Nanobody substitutions against a Bacillaceae RNA 2',3'-cyclic phosphodiesterase

A strand phenylalanine stood out at this site on the Bacillaceae RNA 2',3'-cyclic phosphodiesterase, a hydrophobic spot on a surface rich in lysine and arginine. The starting nanobody reached it with CDR1 and CDR3. All structures and binding outcomes here were computed, not measured.

Target: MTKTHFFYALTLPDETKGFLKQTSERIKSEFAFKKWLHQDDYHITLAFLGDAPEEMRQKSLEFVNDALTEASRIDLQLDNIGIFGNVETPRILWAGMKPSEQLNNLRKKIYVACEEACFTLDKKPFKPHITLARKFTENAFQLHRMQELADISNRAHRFQGAAVTLYQTHLGQAPSYQPIATFSLKKRV

Starting nanobody: QVQLVESGGGLVQPGGSLRLSCAASGFLFDYYDMAWFRQAPGKEREGVSWLDNKTDDATYVDSVKDRFTISRHNANNTVYLQMNMLKPEDTAIYYCAAGRGFGWFGRPSAVAYWGQGTQVTVSS

Structure prediction before any mutation:
Amino acid sequence: MTKTHFFYALTLPDETKGFLKQTSERIKSEFAFKKWLHQDDYHITLAFLGDAPEEMRQKSLEFVNDALTEASRIDLQLDNIGIFGNVETPRILWAGMKPSEQLNNLRKKIYVACEEACFTLDKKPFKPHITLARKFTENAFQLHRMQELADISNRAHRFQGAAVTLYQTHLGQAPSYQPIATFSLKKRV
Amino acid sequence: QVQLVESGGGLVQPGGSLRLSCAASGFLFDYYDMAWFRQAPGKEREGVSWLDNKTDDATYVDSVKDRFTISRHNANNTVYLQMNMLKPEDTAIYYCAAGRGFGWFGRPSAVAYWGQGTQVTVSS
Repeated sequence: MTKTHFFYALTLPDETKGFLKQTSERIKSEFAFKKWLHQDDYHITLAFLGDAPEEMRQKSLEFVNDALTEASRIDLQLDNIGIFGNVETPRILWAGMKPSEQLNNLRKKIYVACEEACFTLDKKPFKPHITLARKFTENAFQLHRMQELADISNRAHRFQGAAVTLYQTHLGQAPSYQPIATFSLKKRV
Repeated sequence: QVQLVESGGGLVQPGGSLRLSCAASGFLFDYYDMAWFRQAPGKEREGVSWLDNKTDDATYVDSVKDRFTISRHNANNTVYLQMNMLKPEDTAIYYCAAGRGFGWFGRPSAVAYWGQGTQVTVSS
């Protein structure tokens, strides 16, 4: 049965997906996680819609399209590795980025458009990140060592966020996220 | 397909302990807060405890604070409720729940997914 969960995300360039894949391979050499994301699944979530009934989902596409009509591409730089969950046994490993008001503003546009389509969204502060792996399987996780292996800050990988995509989830597949609609952002003059 | 399957309920004497488990599957677990609710005979379902989906910070209602502990297994999608110093008034069907959005924990109608429930009975 086709999965029911939907989310809007900033799509990453192929070069950035490749960079993150290589970073994940370095981390794998010393750290065991139960699931490592497929490189085509790397993304920055902007709004999670959950089950997203079809009529509400279609309205969100209209409102997102309108909100993004004049939205420009945004420049981002990867920075650091972090975790969610217990410090000793993290549930989520993610790549972070330097703070970006452009990204915060883009997320706000998507968030407001989805609320206008009557979605009830998570009110927690926006914490942009790119999930790399889930469910650490060893004891005594050492964040400092992982950050040394990943070496993200020293590599200073810059990229441009050029599209917002609505994804549908297909749990149990790799890659898991199917693009449903993509909204290109305008080049800056 | 979303599933929340509770286990670990049973009969226990006052002052005793039980540990409830909830095996969760079929949804993007990272986007949902996980919680325990309970429904005592003749009463409405009420929230007991919940975990933040990112920080794993736990919140408890006053009546169970310092007696109950909510936690989760880091390698799988299992949520626990350790219940200590049980009292007859803790007798209820306990439900695992998943939700998101503001204020969902205080509103059973806003819960996204429910488990089937497991009975906890505290009597001498």

Numbering is sequential along each chain. Substitutions always refer to the binder.

1. D57S changed a CDR2 aspartate that had no steady target contact. Relative to the starting design, it made the predicted interaction stronger and was kept. The serine made no steady contact either, so the contacts did not explain the gain.

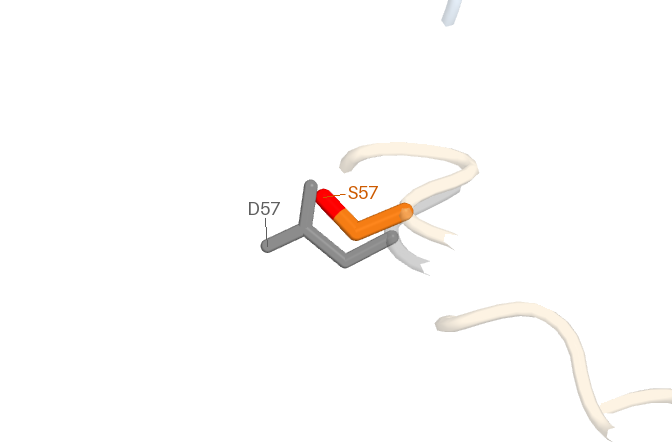
D57S, with no target residue close enough to draw; close-ups show old side chains in gray, new ones in orange and target residues in blue. Dashes in these pictures mark polar contacts in a single prediction; a bond that most other predictions lack is treated as absent in the text.

2. D52I replaced the CDR2 aspartate that formed a salt bridge with target K124. Predicted binding was far lower, and the running best stood. The complex could no longer be placed reliably, probably because a branched hydrocarbon offered the lysine no charged partner.

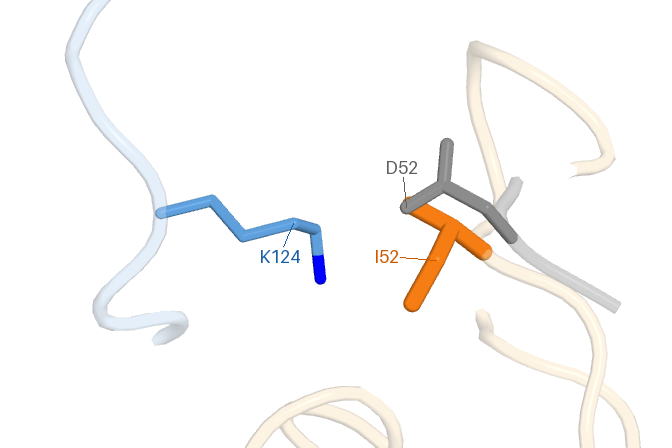
D52I beside target K124.

3. L28P+D30P+D33N+T55D changed three CDR1 positions and one in CDR2. L28 had rested against target H5, F48, T169 and L171, D30 and D33 had paired with target R134 and K124 respectively, and T55 had grazed target G85 and N86. One would expect this variant to bind much more weakly than the running best. No dependable pose emerged. The prolines may have distorted CDR1, but no single substitution could be blamed.

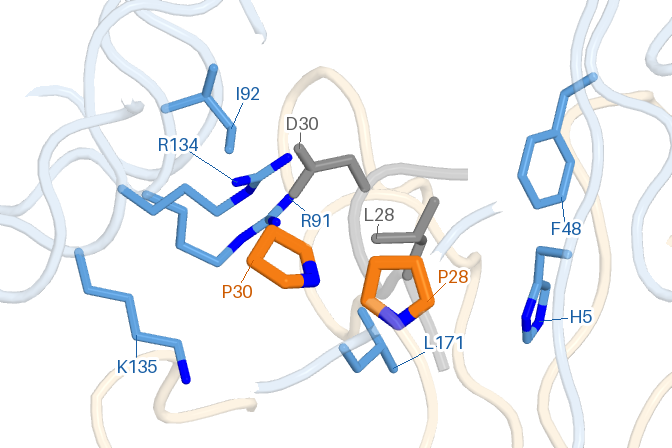
L28P and D30P overlaid on the earlier pose, near target H5, F48, R134 and L171.

4. Y32S shrank the CDR1 tyrosine that lay against target F48. It made the nanobody a far poorer predicted binder than the running best. The binding mode became uncertain, suggesting that serine was too small to stand in for an aromatic ring against that phenylalanine.

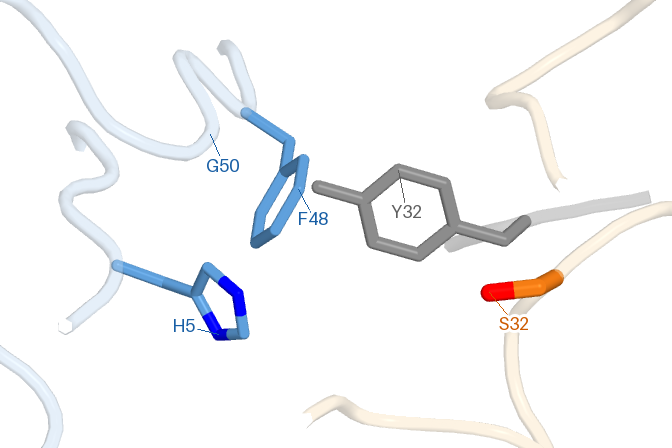
Y32S with target H5, F48 and G50.

5. L28I+K54L+D56E+R100A touched all three CDRs. L28 had contacted the target patch around H5, K54 had met target F84 and G85, D56 had paired with target R91, and R100 had reached target F48 and the T120 backbone. The predicted interaction was much weaker than for the running best, with no trustworthy pose. Truncating R100 or lengthening D56 could have contributed, but neither was isolated.

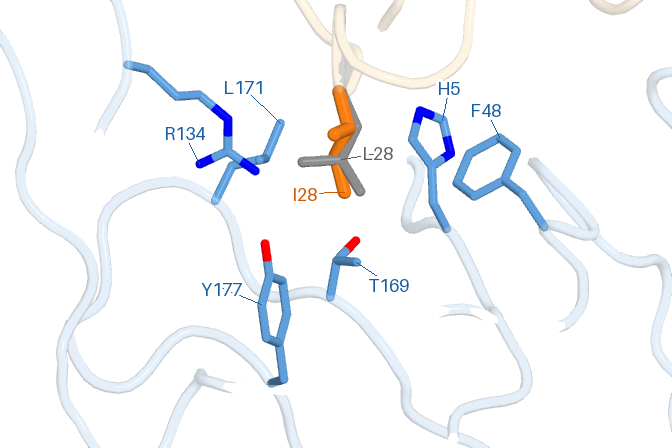
L28I near target H5, F48, T169 and L171.

6. L28S+D33Q+D56Y+Y113H altered the same leucine, the aspartates paired with target K124 and R91, and a CDR3 tyrosine hydrogen-bonded to target D51. Predicted binding fell sharply, and the set was dropped. The nanobody found no convincing position, perhaps because hydrophobic packing and charge pairing were removed together.

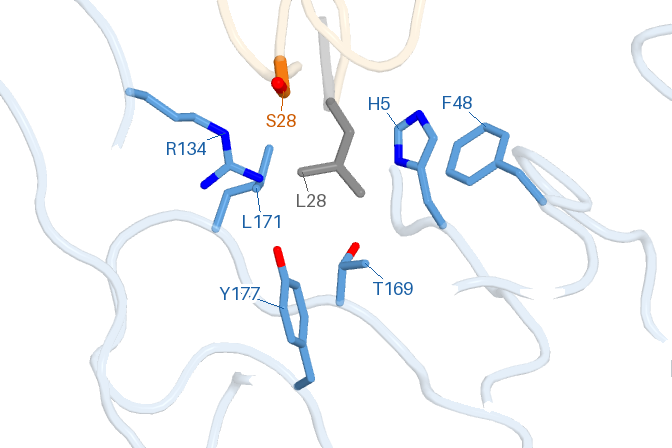
L28S overlaid on the earlier pose, near target H5, F48, T169 and L171.

7. K54E reversed the charge of a CDR2 residue that leaned on target F84 and made a backbone hydrogen bond with target G85. One would expect tighter binding from this variant, which became the running best. E54 kept both contacts, and an acid plausibly suited the nearby target lysines better. CDR1 also shifted: binder D30 gained target R91 and K135, while L28 lost target F48 and Y31 lost target T45.

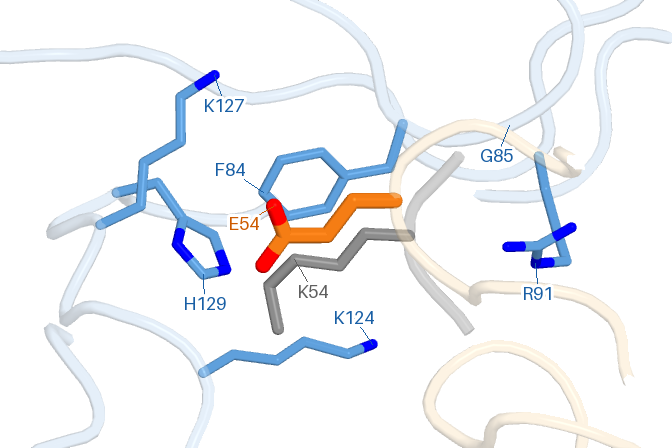
K54E with target F84, G85, R91, K124 and K127.

8. F29Y added a hydroxyl to a CDR1 ring that only brushed target K135. The result was a poorer predicted binder than the running best. Y29 had no steady contact, and binder D30 traded its salt bridge with target R134 for one with R91, so any cost was probably indirect.

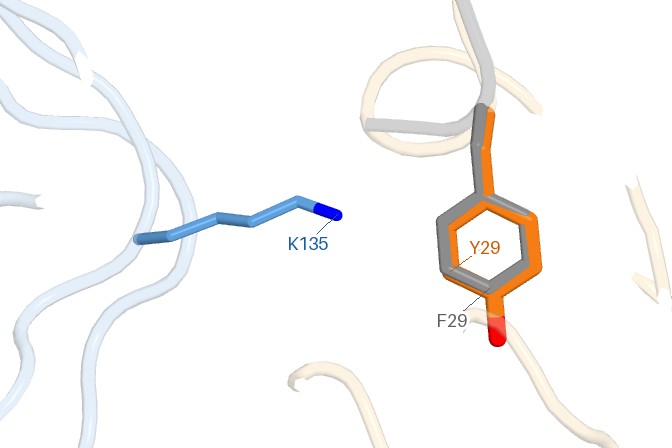
F29Y near target K135.

9. Y31F removed the hydroxyl from a CDR1 tyrosine nestled against target I92, T131 and R134. Relative to the running best, the predicted interaction was much weaker. F31 left that spot and only skimmed target Y177, while binder D30 lost its salt bridge with target K135. The hydroxyl may have helped seat this particular loop arrangement.

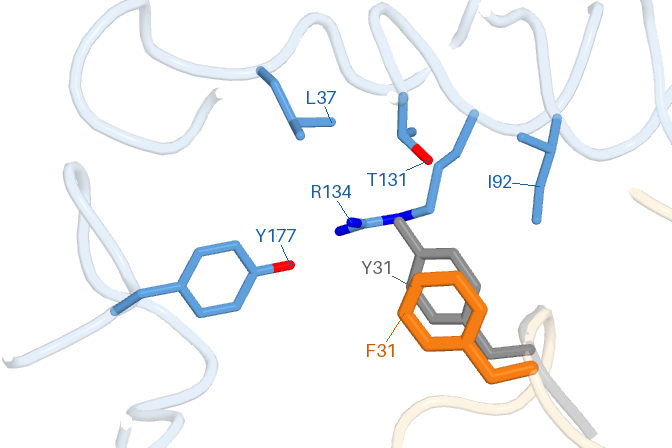
Y31F with target I92, T131, R134 and Y177.

10. D30Y replaced the CDR1 aspartate that bridged target R134 and K135 and contacted target R91. Predicted binding was far lower than for the running best. No reliable complex was obtained, likely because a bulky neutral ring could not satisfy that cluster of positive charges.

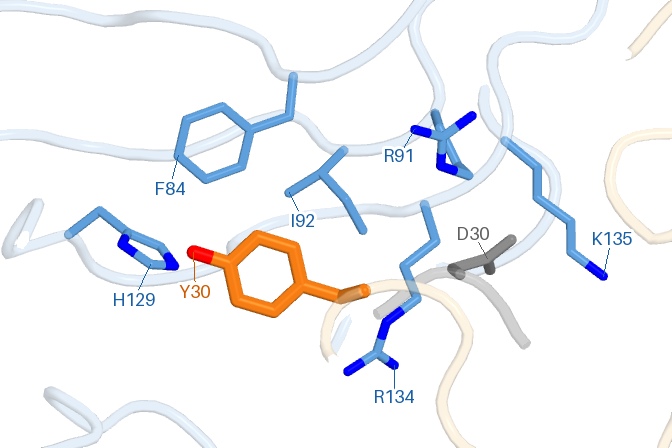
D30Y among target R91, R134 and K135.

11. R100F changed the CDR3 arginine lying against target F48 and D122. One would expect this variant to bind far more weakly than the running best. F100 still touched both, but binder D30 lost its salt bridge with target K135 and Y31 lost packing on target T131 and R134. Arginine's flexibility, or its charge near D122, may have mattered.

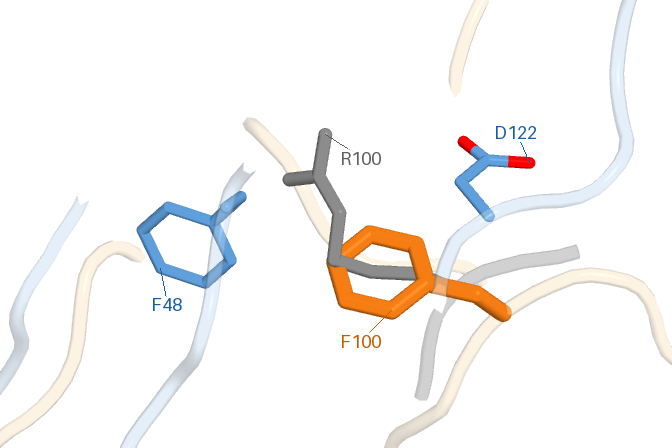
R100F beside target F48 and D122.

12. E54Y put an aromatic ring at the CDR2 position contacting target F84 and G85. It gave a poorer predicted binder, so E54 stayed. Y54 kept those contacts and added packing on target K124, while binder Y31 lost packing on target T131. With glutamate ahead of both lysine and tyrosine, negative charge seemed more useful here than extra surface.

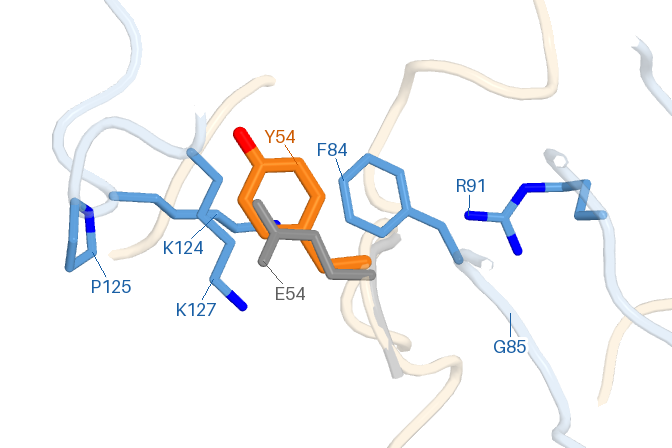
E54Y with target F84, G85, K124 and K127.

13. F29Y+N53S combined changes to the CDR1 ring near target K135 and a CDR2 asparagine hydrogen-bonded to target R91. The predicted interaction was stronger, and both were carried forward. S53 kept the backbone bond to R91 and hydrogen-bonded to target K124, Y29 grazed R91 and K135, and binder Y31 gained a bond to target T131. Since F29Y alone had hurt the same parent, the compact serine probably made the difference, though it was never tried without Y29.

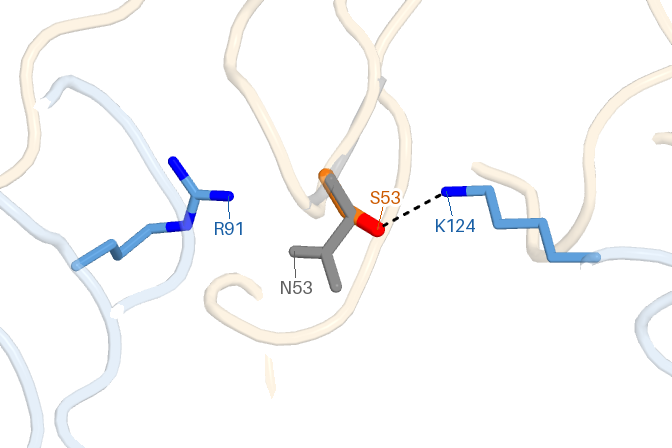
N53S with target R91 and K124.

14. F102K changed a CDR3 phenylalanine with no steady target contact. Predicted binding was much lower than for the running best. K102 lightly touched target D122, K123 and K124, so repulsion from the lysines was one possible cause. The ring may also have supported its own loop.

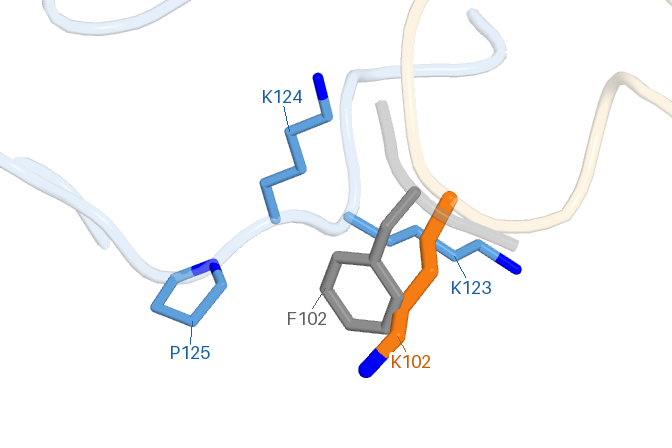
F102K near target K123, K124 and P125.

15. Y32L put an aliphatic side chain in place of the CDR1 ring on target F48. One would expect much weaker binding than from the running best. L32 still reached F48, but binder L28, D30 and A75 lost contacts with target L171, R91 and K34, respectively. Taken with Y32S, this suggested that tyrosine's size and flat shape mattered beyond hydrophobicity.

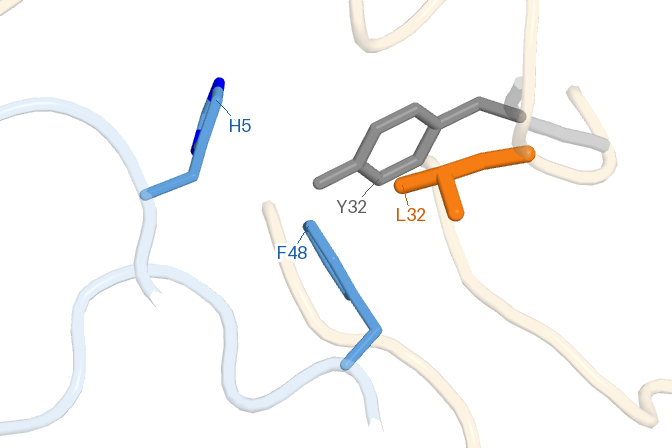
Y32L beside target H5 and F48.

16. G26D+L28I+Y31F+D33Q reworked CDR1. G26 had grazed target H5 and L171, L28 had rested on L171, Y31 had contacted target I92 and T131, and D33 had paired with target K124. Together they made a better predicted binder and became the running best. D26 formed a salt bridge with target K135, F31 settled against target H5, R134 and L171, and binder F27 gained target K3, T4 and L171. I28 had no steady contact, Q33 only brushed K124, and binder D30 gave up target R91 and its salt bridge with R134. The loop apparently adopted a new arrangement that accommodated F31, although no substitution could be credited individually.

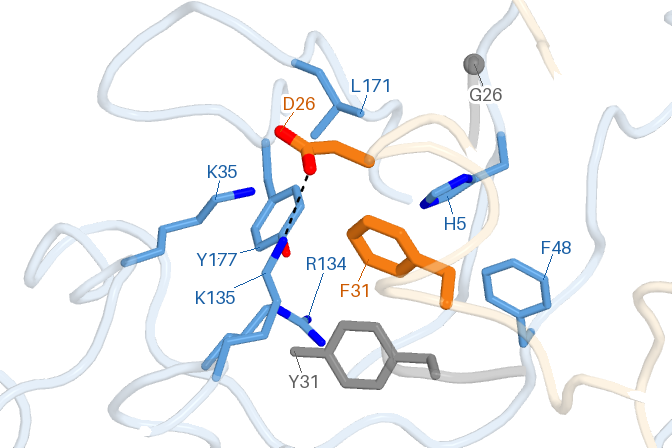
Y31F and G26D with target H5, R134, K135 and L171.

17. D56N+R100G neutralized two residues. D56 in CDR2 had contacted the target G85–N86 loop and paired with target R91, and R100 in CDR3 had lain against target F48. Relative to the running best, the predicted interaction was far weaker. N56 still touched the loop but lost R91 and the hydrogen bond to the N86 backbone, while G100 made no steady contact. Either loss could have been responsible.

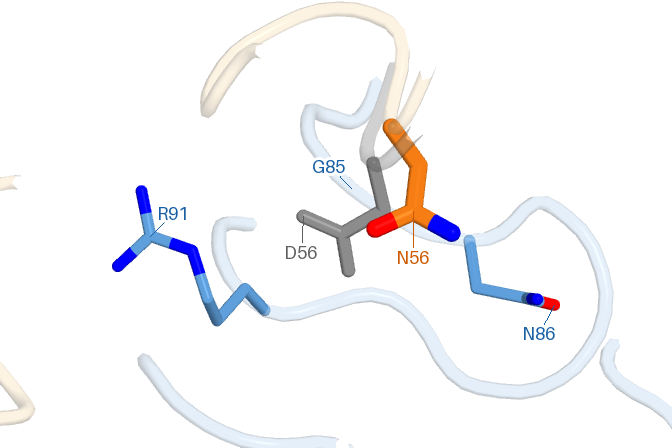
D56N with target G85, N86 and R91.

18. P108E changed a CDR3 proline that had no steady target contact. Predicted binding held about steady, and the running best stayed as it was. E108 made no steady contact either, so its charge presumably had no partner to act on.

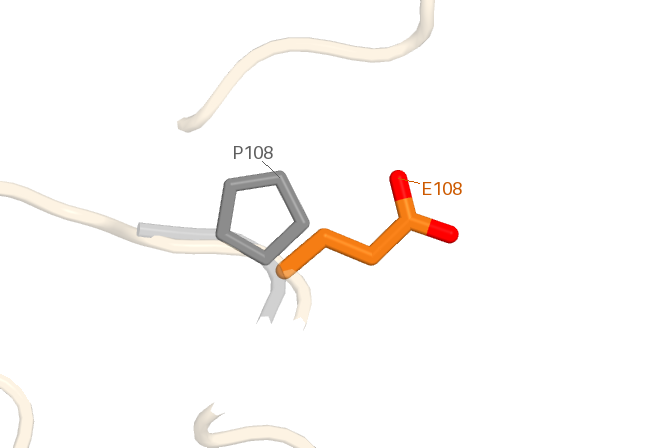
P108E, with no target residue close enough to draw.

The best overall was design 16, carrying G26D+L28I+F29Y+Y31F+D33Q+N53S+K54E+D57S. It had a confidently modelled interface and was predicted to bind far better than the starting nanobody.

Final nanobody: QVQLVESGGGLVQPGGSLRLSCAASDFIYDFYQMAWFRQAPGKEREGVSWLDSETDSATYVDSVKDRFTISRHNANNTVYLQMNMLKPEDTAIYYCAAGRGFGWFGRPSAVAYWGQGTQVTVSS

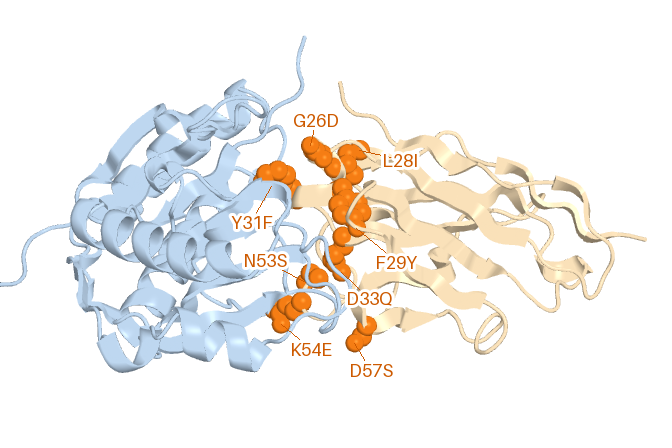
The final complex, with the target in pale blue, the binder in pale orange and side chains that differ from the start as orange spheres.

For this target, the predictions favored acids facing its basic residues: binder D30 and D26 at target K135, D52 at K124, E54 at K127 and D56 at R91. Single substitutions supported D30, D52 and E54, whereas D26 and D56 were only tested in combinations. A small polar S53 fitted beside target R91.

At target F48, the predictions favored tyrosine at binder position 32 and arginine at 100. Binder F27 and F31 covered target H5 and L171, but F31 appeared in an improved design only alongside other CDR1 changes, so the loop was best judged as a whole.

The changes to avoid were bulky neutral replacements for binder D30, D52 or E54, smaller side chains at 32, loss of R100, and lysine at 102 near the target's own lysines.